# Fitting a helical minibinder to an archaeal ferredoxin domain

A surface made mostly of loops poses an awkward chemical problem: exposed backbone groups lie among polar and nonpolar side chains, and a binder must compensate for the water it displaces from them. The target here, an archaeal 2Fe-2S ferredoxin-type domain-containing protein, offered such a surface to an 85-residue minibinder.

Target sequence: MGGSLKNHHDTVSKCSTTVRFLRGSLPIGFSSGKIGLSIAEHAIEADISIPTNCTSGTCGTCLVRLVSGSIELPETLPPGLDDYLVDQGGILACCMSPTEDIVVDILPPI

Starting binder: DEKEFDYYAREFSNIMKSELKESLKEFKKTRSLKVIIKFFKKFLKKHLYYKKYFIKSEKYLNAYKTLSKNMFLSYFHRFIKIANQ

In silico complex, binder last:
């Protein structure tokens, strides 16, 4: 009898996430890492440069665009992010961490 | 020096978010271009006022300019969104 066609990966809780990076529409790399790594930390692992000037989300220099997937946002948005930017897919790579697989364009939404 | 950047940049952001909230409310009610012009005149004045705190550091001046640019573009689009309603 043919066994289950179900992927074993689908029945096990994920302990890691994959971030796939684009520059515009061009795939430029990816990183898989444990839950808790920031998007910027994933970029470092993928040898991808994302500009940063602060670590708190104050300046918005690390603004990138979420293309696919979702990411948890804080209740109070940091100064570098606002509702309009969020509506355009804006996220701050330096201080935000995925809990599921995502695709990120390193070009900011504005 | 990083704590000083965070303090004044956050202060600038908070002031302008408060002004934006009031200006968006007024623009939604009146549809007057004068409301938008008055807001961005205040934005420019506050931008120039806070810029002086960062002029000694190329790093923080660039960070401030990025913040200010993103705020300007975001706020501009918010007025346009209301105008199109």
């Amino acid at each position: 009898m043919g066994g289950s066609l179900k992927n074993h990966h689908d029945t096990v809780s994920k302990c890691s996430t994959t971030v796939r990076f684009l520059r515009g529409s061009l795939p430029i790399g990816f990183s898989s890492g444990k839950i808790g790594l920031s998007i910027a930390e994933h970029a470092i692992e993928a040898d991808i440069s994302i500009p940063t000037n602060c670590t708190s989300g104050t300046c918005g220099t690390c603004l990138v665009r979420l293309v696919s997937g979702s990411i948890e946002l804080p209740e109070t948005l940091p100064p570098g992010l606002d509702d309009y930017l969020v509506d355009q897919g804006g996220i701050l790579a330096c201080c935000m961490s995925p809990t599921e697989d995502i695709v990120v364009d390193i070009l900011p939404p504005i | 020096d990083e704590k000083e950047f965070d303090y004044y940049a956050r202060e600038f952001s908070n002031i302008m978010k408060s002004e934006l909230k009031e200006s968006l409310k007024e623009f939604k009610k009146t549809r007057s271009l004068k409301v938008i012009i008055k807001f961005f005149k205040k934005f420019l004045k506050k931008h120039l006022y806070y810029k002086k705190y960062f002029i000694k550091s190329e790093k923080y001046l660039n960070a401030y300019k990025t913040l200010s640019k993103n705020m300007f573009l975001s706020y501009f689009h918010r007025f346009i969104k209301i105008a199109n309603q």

All structures and binding outcomes were computed, and none was checked by experiment. Each trial made replacements in the best binder so far, called the parent sequence.

## Trial 1: R10Q

R10Q against the parent sequence was a tie in predicted binding. Arg10, in the binder's first helix, rested against target Pro79, and glutamine did the same. That contact apparently needed no positive charge.

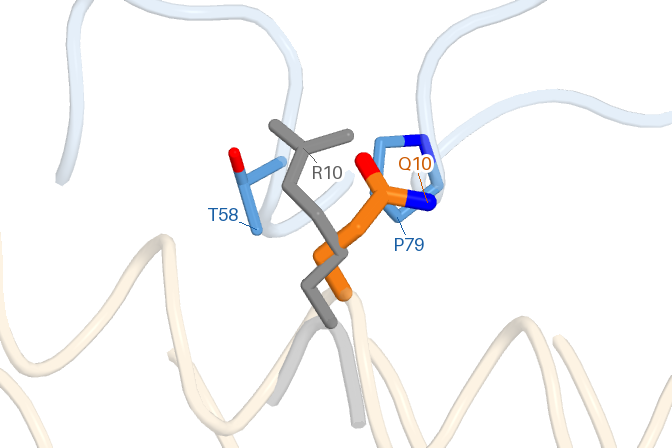
R10Q near target Thr58 and Pro79, with the old side chain gray, the new one orange and target residues blue. The close-ups each come from a single predicted structure, whose polar contacts are dashed; only those that persist from model to model count as bonds in the text.

## Trial 2: R10L

The binder was modified by R10L, and its predicted affinity held steady. Leucine also met target Pro79. Arginine, glutamine and leucine all have aliphatic carbons to lay against a proline ring, which may explain their equivalence.

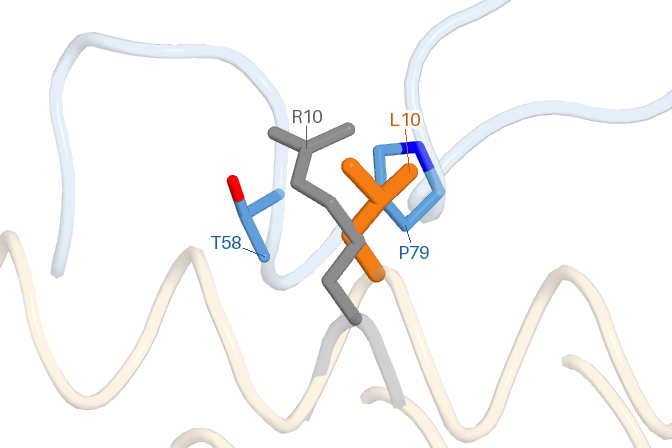
R10L beside target Thr58 and Pro79.

## Trial 3: R78Q

Carrying R78Q, the design was predicted to bind far more strongly than the parent sequence. Position 78, in the binder's third helix, touched target Tyr84 both before and after. The gains appeared elsewhere: binder Lys17 hydrogen-bonded to the backbone of target Leu81, and binder Ser74 reached target Leu85. The shorter, neutral side chain may have let the helices settle more favorably. R78Q was carried forward.

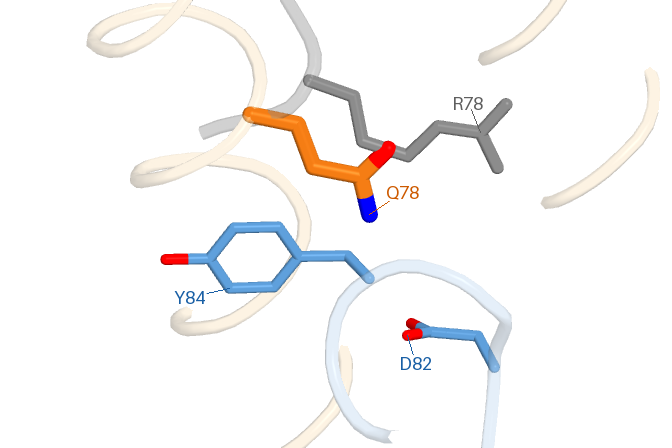
R78Q with target Asp82 and Tyr84.

## Trial 4: S74G

Between S74G and the parent sequence, predicted binding favored the parent by a wide margin. Ser74, in the binder's third helix, had hydrogen-bonded to target Asp82 and touched target Leu85. With glycine, the binder could not be placed reliably. Losing the hydroxyl and loosening the helix could both have contributed.

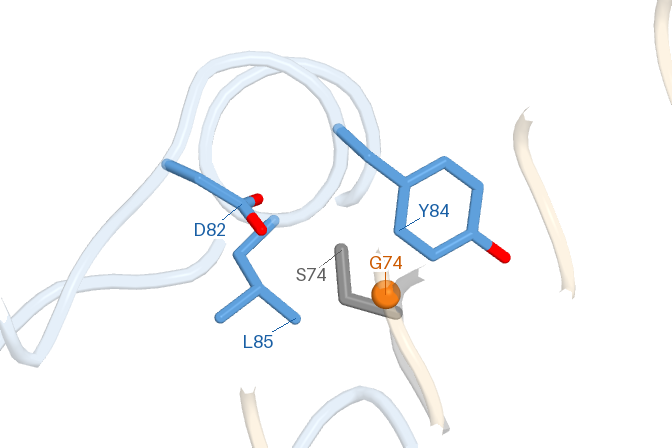
S74G near target Asp82, Tyr84 and Leu85.

## Trial 5: L67T

With the replacement L67T, modelled affinity fell. Leu67, in the binder's third helix, lay against target Cys59 and Pro79 and shared a main-chain hydrogen bond with that cysteine. Threonine kept the cysteine contacts and added hydrogen bonds to the target backbone at Thr58 and Cys59, but lost Pro79. Polar groups must shed water to pair up, so the new bonds probably did not repay the lost nonpolar contact.

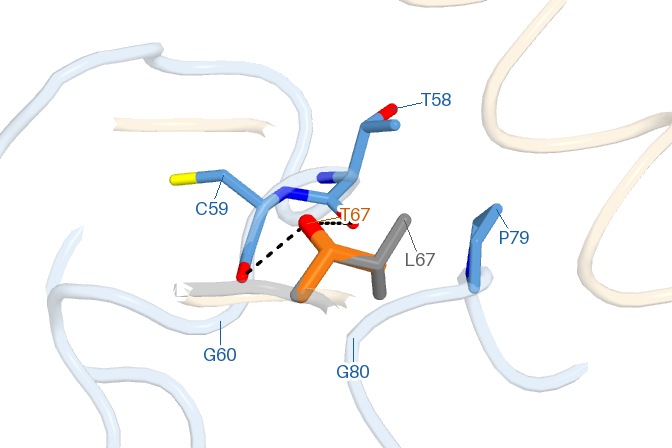
L67T among target Thr58, Cys59, Gly60, Pro79 and Gly80.

## Trial 6: N70L

Bearing N70L, the design was expected to be a stronger binder than its parent. Asn70, in the binder's third helix, had hydrogen-bonded to the backbone of target Gly60 and touched target Ile110. Leucine gave up that bond and nestled among the target's Gly60, Leu63, Gly80, Leu85 and Ile110. This largely nonpolar patch seemed better served by hydrocarbon than by an amide. Although binder Leu73 loosened its contact with target Ile110, N70L was kept.

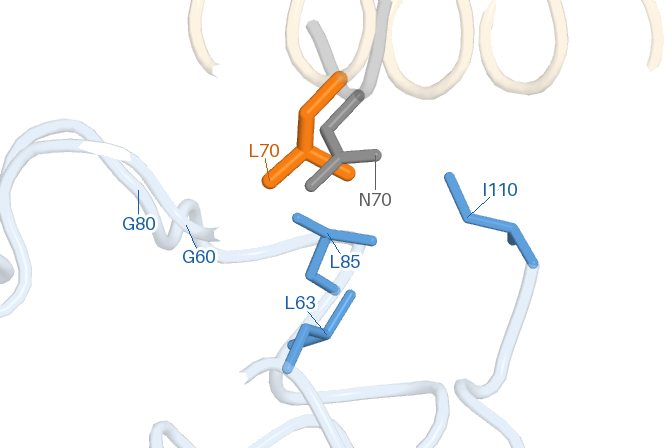
N70L with target Gly60, Leu63, Gly80, Leu85 and Ile110.

## Trial 7: A63Q

A63Q and the parent sequence came out level in computed binding. Ala63, in the binder's third helix, only grazed target Asn53 and Cys59. Glutamine made fuller contact with both and hydrogen-bonded to the asparagine's backbone. The cost of ordering a flexible side chain may have offset this, and the parent was retained.

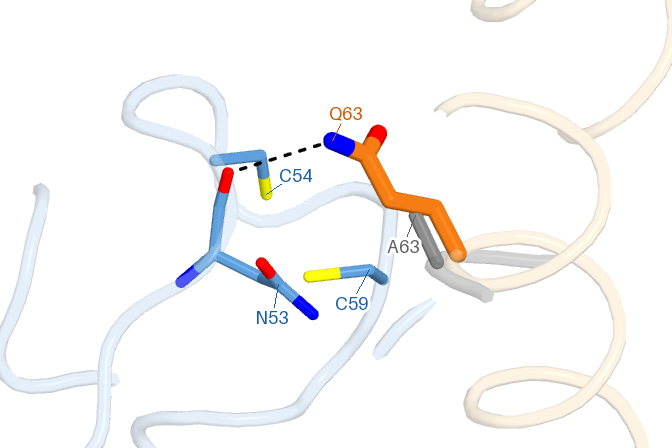
A63Q beside target Asn53, Cys54 and Cys59.

## Trial 8: F5S, L67I and Q78I

The binder received F5S, L67I and Q78I together, and its predicted affinity fell sharply. In the parent, first-helix Phe5 covered target Thr58 and Cys59, binder Leu67 bridged target Cys59 and Pro79, and binder Gln78 met target Tyr84. The variant yielded no dependable bound arrangement. Removing an aromatic ring or placing β-branched residues in a helix could have been responsible, but the effects were inseparable.

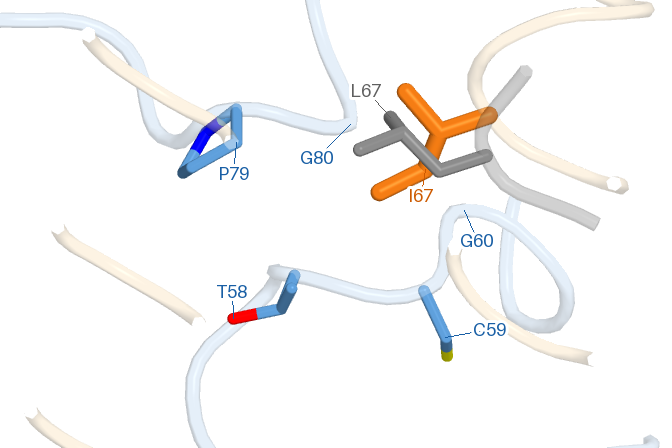
L67I near target Thr58, Cys59, Gly60, Pro79 and Gly80.

## Trial 9: N14D

Carrying N14D, the design was predicted to bind much like its parent. Neither asparagine nor aspartate at this first-helix position made lasting contact with the target, which probably explains why the added charge mattered little.

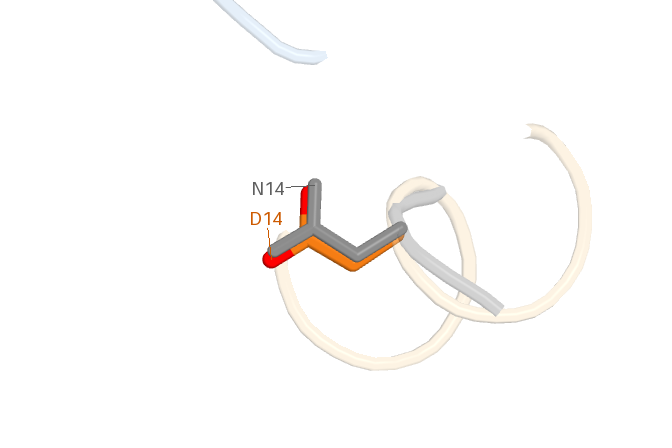
N14D, with no target residue close enough to be drawn.

## Trial 10: E2Q

E2Q versus the parent sequence was a draw in modelled binding. Glu2, at the start of the binder's first helix, brushed target Cys54, Thr55 and Ser56, while glutamine brushed only the cysteine and serine. Binder Arg10 gained contact with target Pro78, without evident benefit.

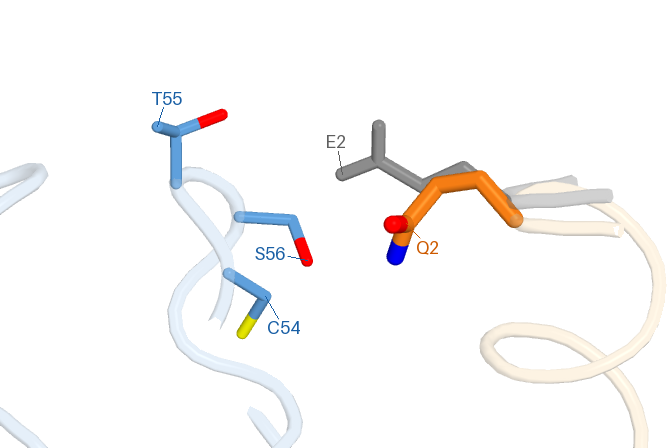
E2Q alongside target Cys54, Thr55 and Ser56.

## Trial 11: N62K, A63I and Q78L

When N62K, A63I and Q78L were introduced, computed affinity dropped steeply. All lay in the binder's third helix. Lys62 lost the asparagine's faint contact with target Asn53. Binder Ile63 leaned on that same residue but no longer grazed target Cys59, and binder Leu78 still met target Tyr84. A salt bridge also formed between binder Lys81 and target Asp87. These contacts did not explain so large a loss.

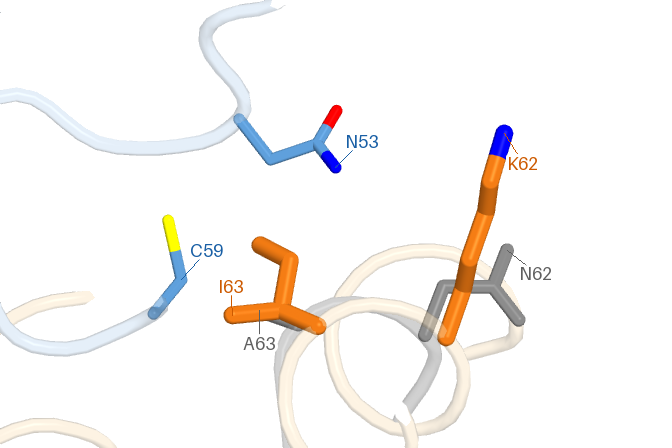
A63I and N62K with target Asn53 and Cys59.

## Trial 12: R10Y, L67F and L70V

With R10Y, L67F and L70V, the design was expected to bind far more weakly than its parent. Binder Tyr10 touched target Pro78 and Pro79, and binder Phe67 preserved the leucine's contacts. The binder's Ala9 and Leu73 gained contact with target Pro79 and Ile110, respectively. Binder Val70, however, merely skimmed the nonpolar patch and missed target Leu63. Underfilling that patch was a plausible cause, though the two new rings could also have interfered.

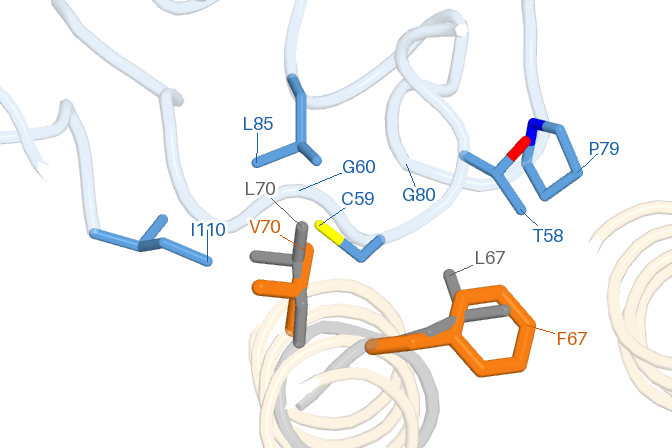
L70V and L67F among target Cys59, Gly60, Pro79, Gly80, Leu85 and Ile110.

## Trial 13: L20V

Comparing L20V with the parent sequence gave neither an advantage in predicted binding. This first-helix position had no persistent target contact with either side chain, and the smaller one appeared to be tolerated.

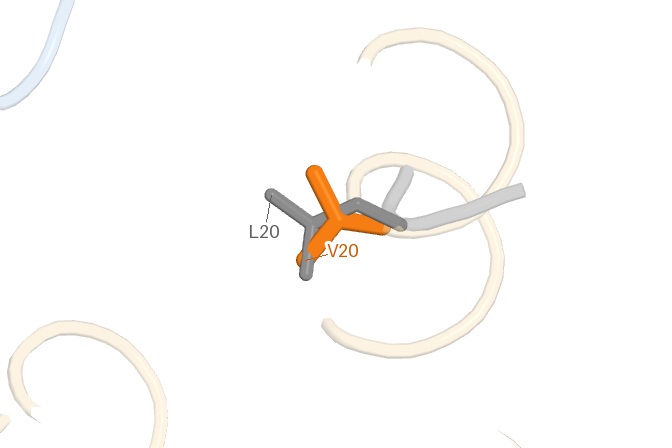
L20V, with no target residue near enough to show.

## Trial 14: L70G

The binder was altered by L70G, and its modelled affinity declined. Glycine, having no side chain, lost the leucine's hold on target Gly60, Leu63, Gly80, Leu85 and Ile110. This single replacement supported the value of filling that patch, although glycine may also have weakened the helix.

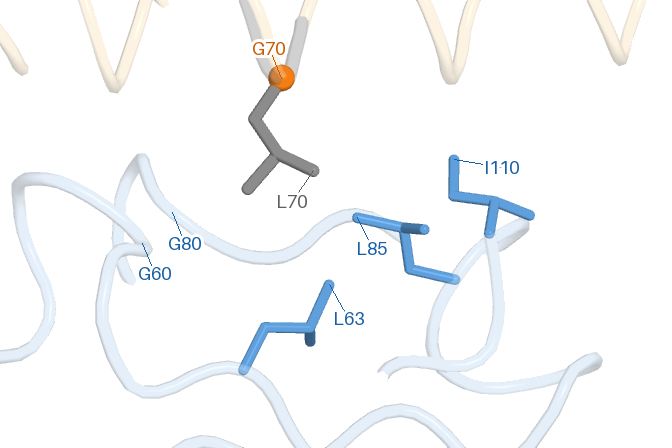
L70G near target Gly60, Leu63, Gly80, Leu85 and Ile110.

## Trial 15: D6T

Bearing D6T, the design was computed to bind about as well as its parent. Asp6, in the binder's first helix, hydrogen-bonded to target Ser56 and Thr58, whereas threonine scarcely reached them. Those bonds may have been worth little more than bonds to water.

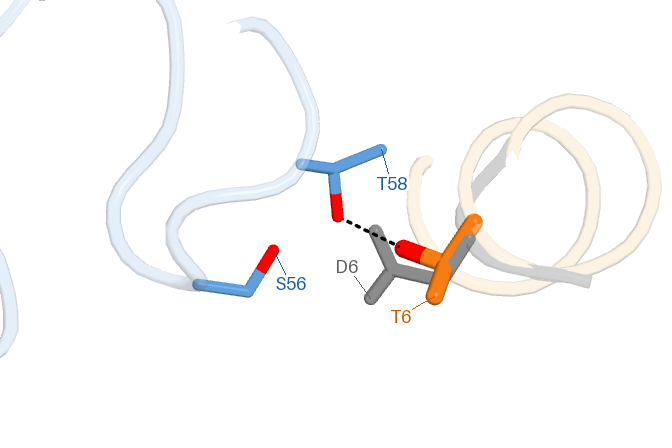
D6T beside target Ser56 and Thr58.

## Trial 16: A63Q, L73K and F76L

A63Q, L73K and F76L, set against the parent sequence, gave the variant the advantage in predicted binding. Binder Gln63 again engaged target Asn53 and Cys59. Where binder Leu73 had only brushed target Ile110, lysine lay against it and hydrogen-bonded to its backbone, as a long carbon chain tipped with an amine can. Binder position 76, also in the third helix, had no stable target contact before or after.

Since A63Q alone had tied, the gain probably involved at least one of its companions, but neither was tested separately. All three were carried forward.

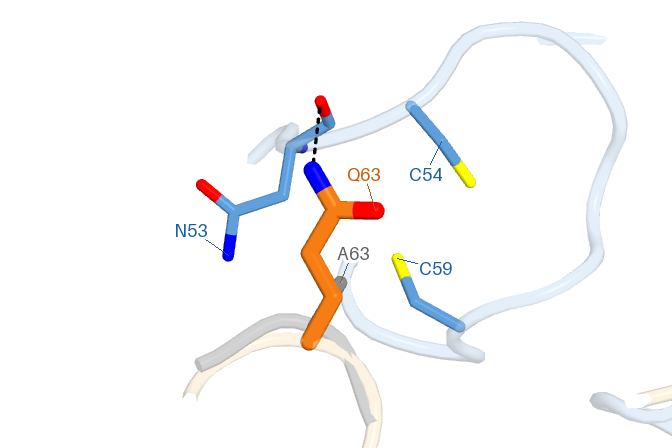
A63Q near target Asn53, Cys54 and Cys59.

## Trial 17: D6H, S13F and K17R

The first helix was changed through D6H, S13F and K17R, and predicted affinity fell a long way. Binder His6 kept a hydrogen bond to target Thr58 but lost the one to Ser56. Binder Phe13 touched target Pro79, as serine had, and also Asp82. Binder Arg17 lost the lysine's bond to the backbone of target Leu81 and its contact with Asp82. The binder shifted, and its Leu70 parted from target Leu63. Added bulk may have displaced it, though no single replacement could be blamed.

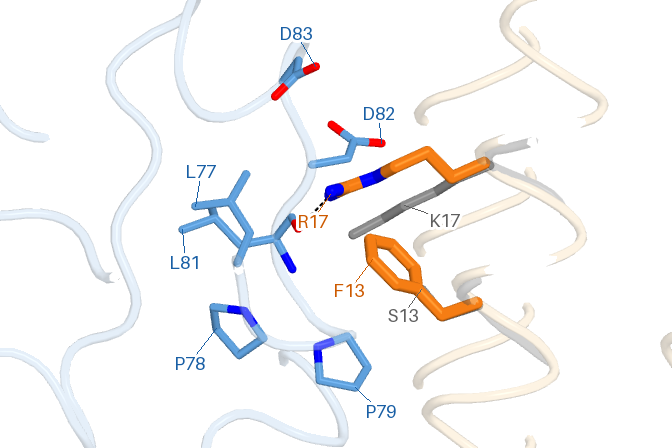
K17R and S13F with target Leu77, Pro78, Pro79, Leu81, Asp82 and Asp83.

## The resulting design

The best design came from trial 16. It combined A63Q, N70L, L73K, F76L and R78Q, had a confidently modelled interface, and was predicted to bind far better than the starting binder.

Final binder: DEKEFDYYAREFSNIMKSELKESLKEFKKTRSLKVIIKFFKKFLKKHLYYKKYFIKSEKYLNQYKTLSKLMFKSYLHQFIKIANQ

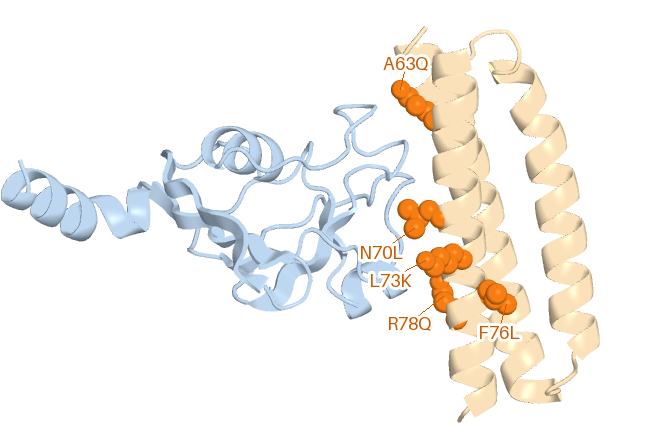
The whole final complex, with the target pale blue, the binder pale orange and side chains that differ from the start as orange spheres.

## What this target wants from a binder

The predictions favored a nonpolar center on the binder's third helix: Leu67 spanning target Cys59 and Pro79, and Leu70 filling the patch around target Leu63, Leu85 and Ile110. Beside it, they favored a small hydrogen-bonding residue, Ser74, facing target Asp82, and glutamine over arginine at binder position 78, against target Tyr84. The binder's Gln63, Lys73 and Leu76 were favored as a set.

On the first helix, the best design retained Phe5 against target Thr58 and Lys17 bonded to the backbone of target Leu81, though neither was varied alone. Binder positions 2, 6, 10, 14 and 20 tolerated the single replacements tried.

The predictions argued against glycine at binder position 70 or 74, threonine at 67, and the combinations in trials 8, 11, 12 and 17. Extra hydrogen bonds did not reliably improve predicted binding, and at the center of this interface the preference was for well-fitted hydrocarbon.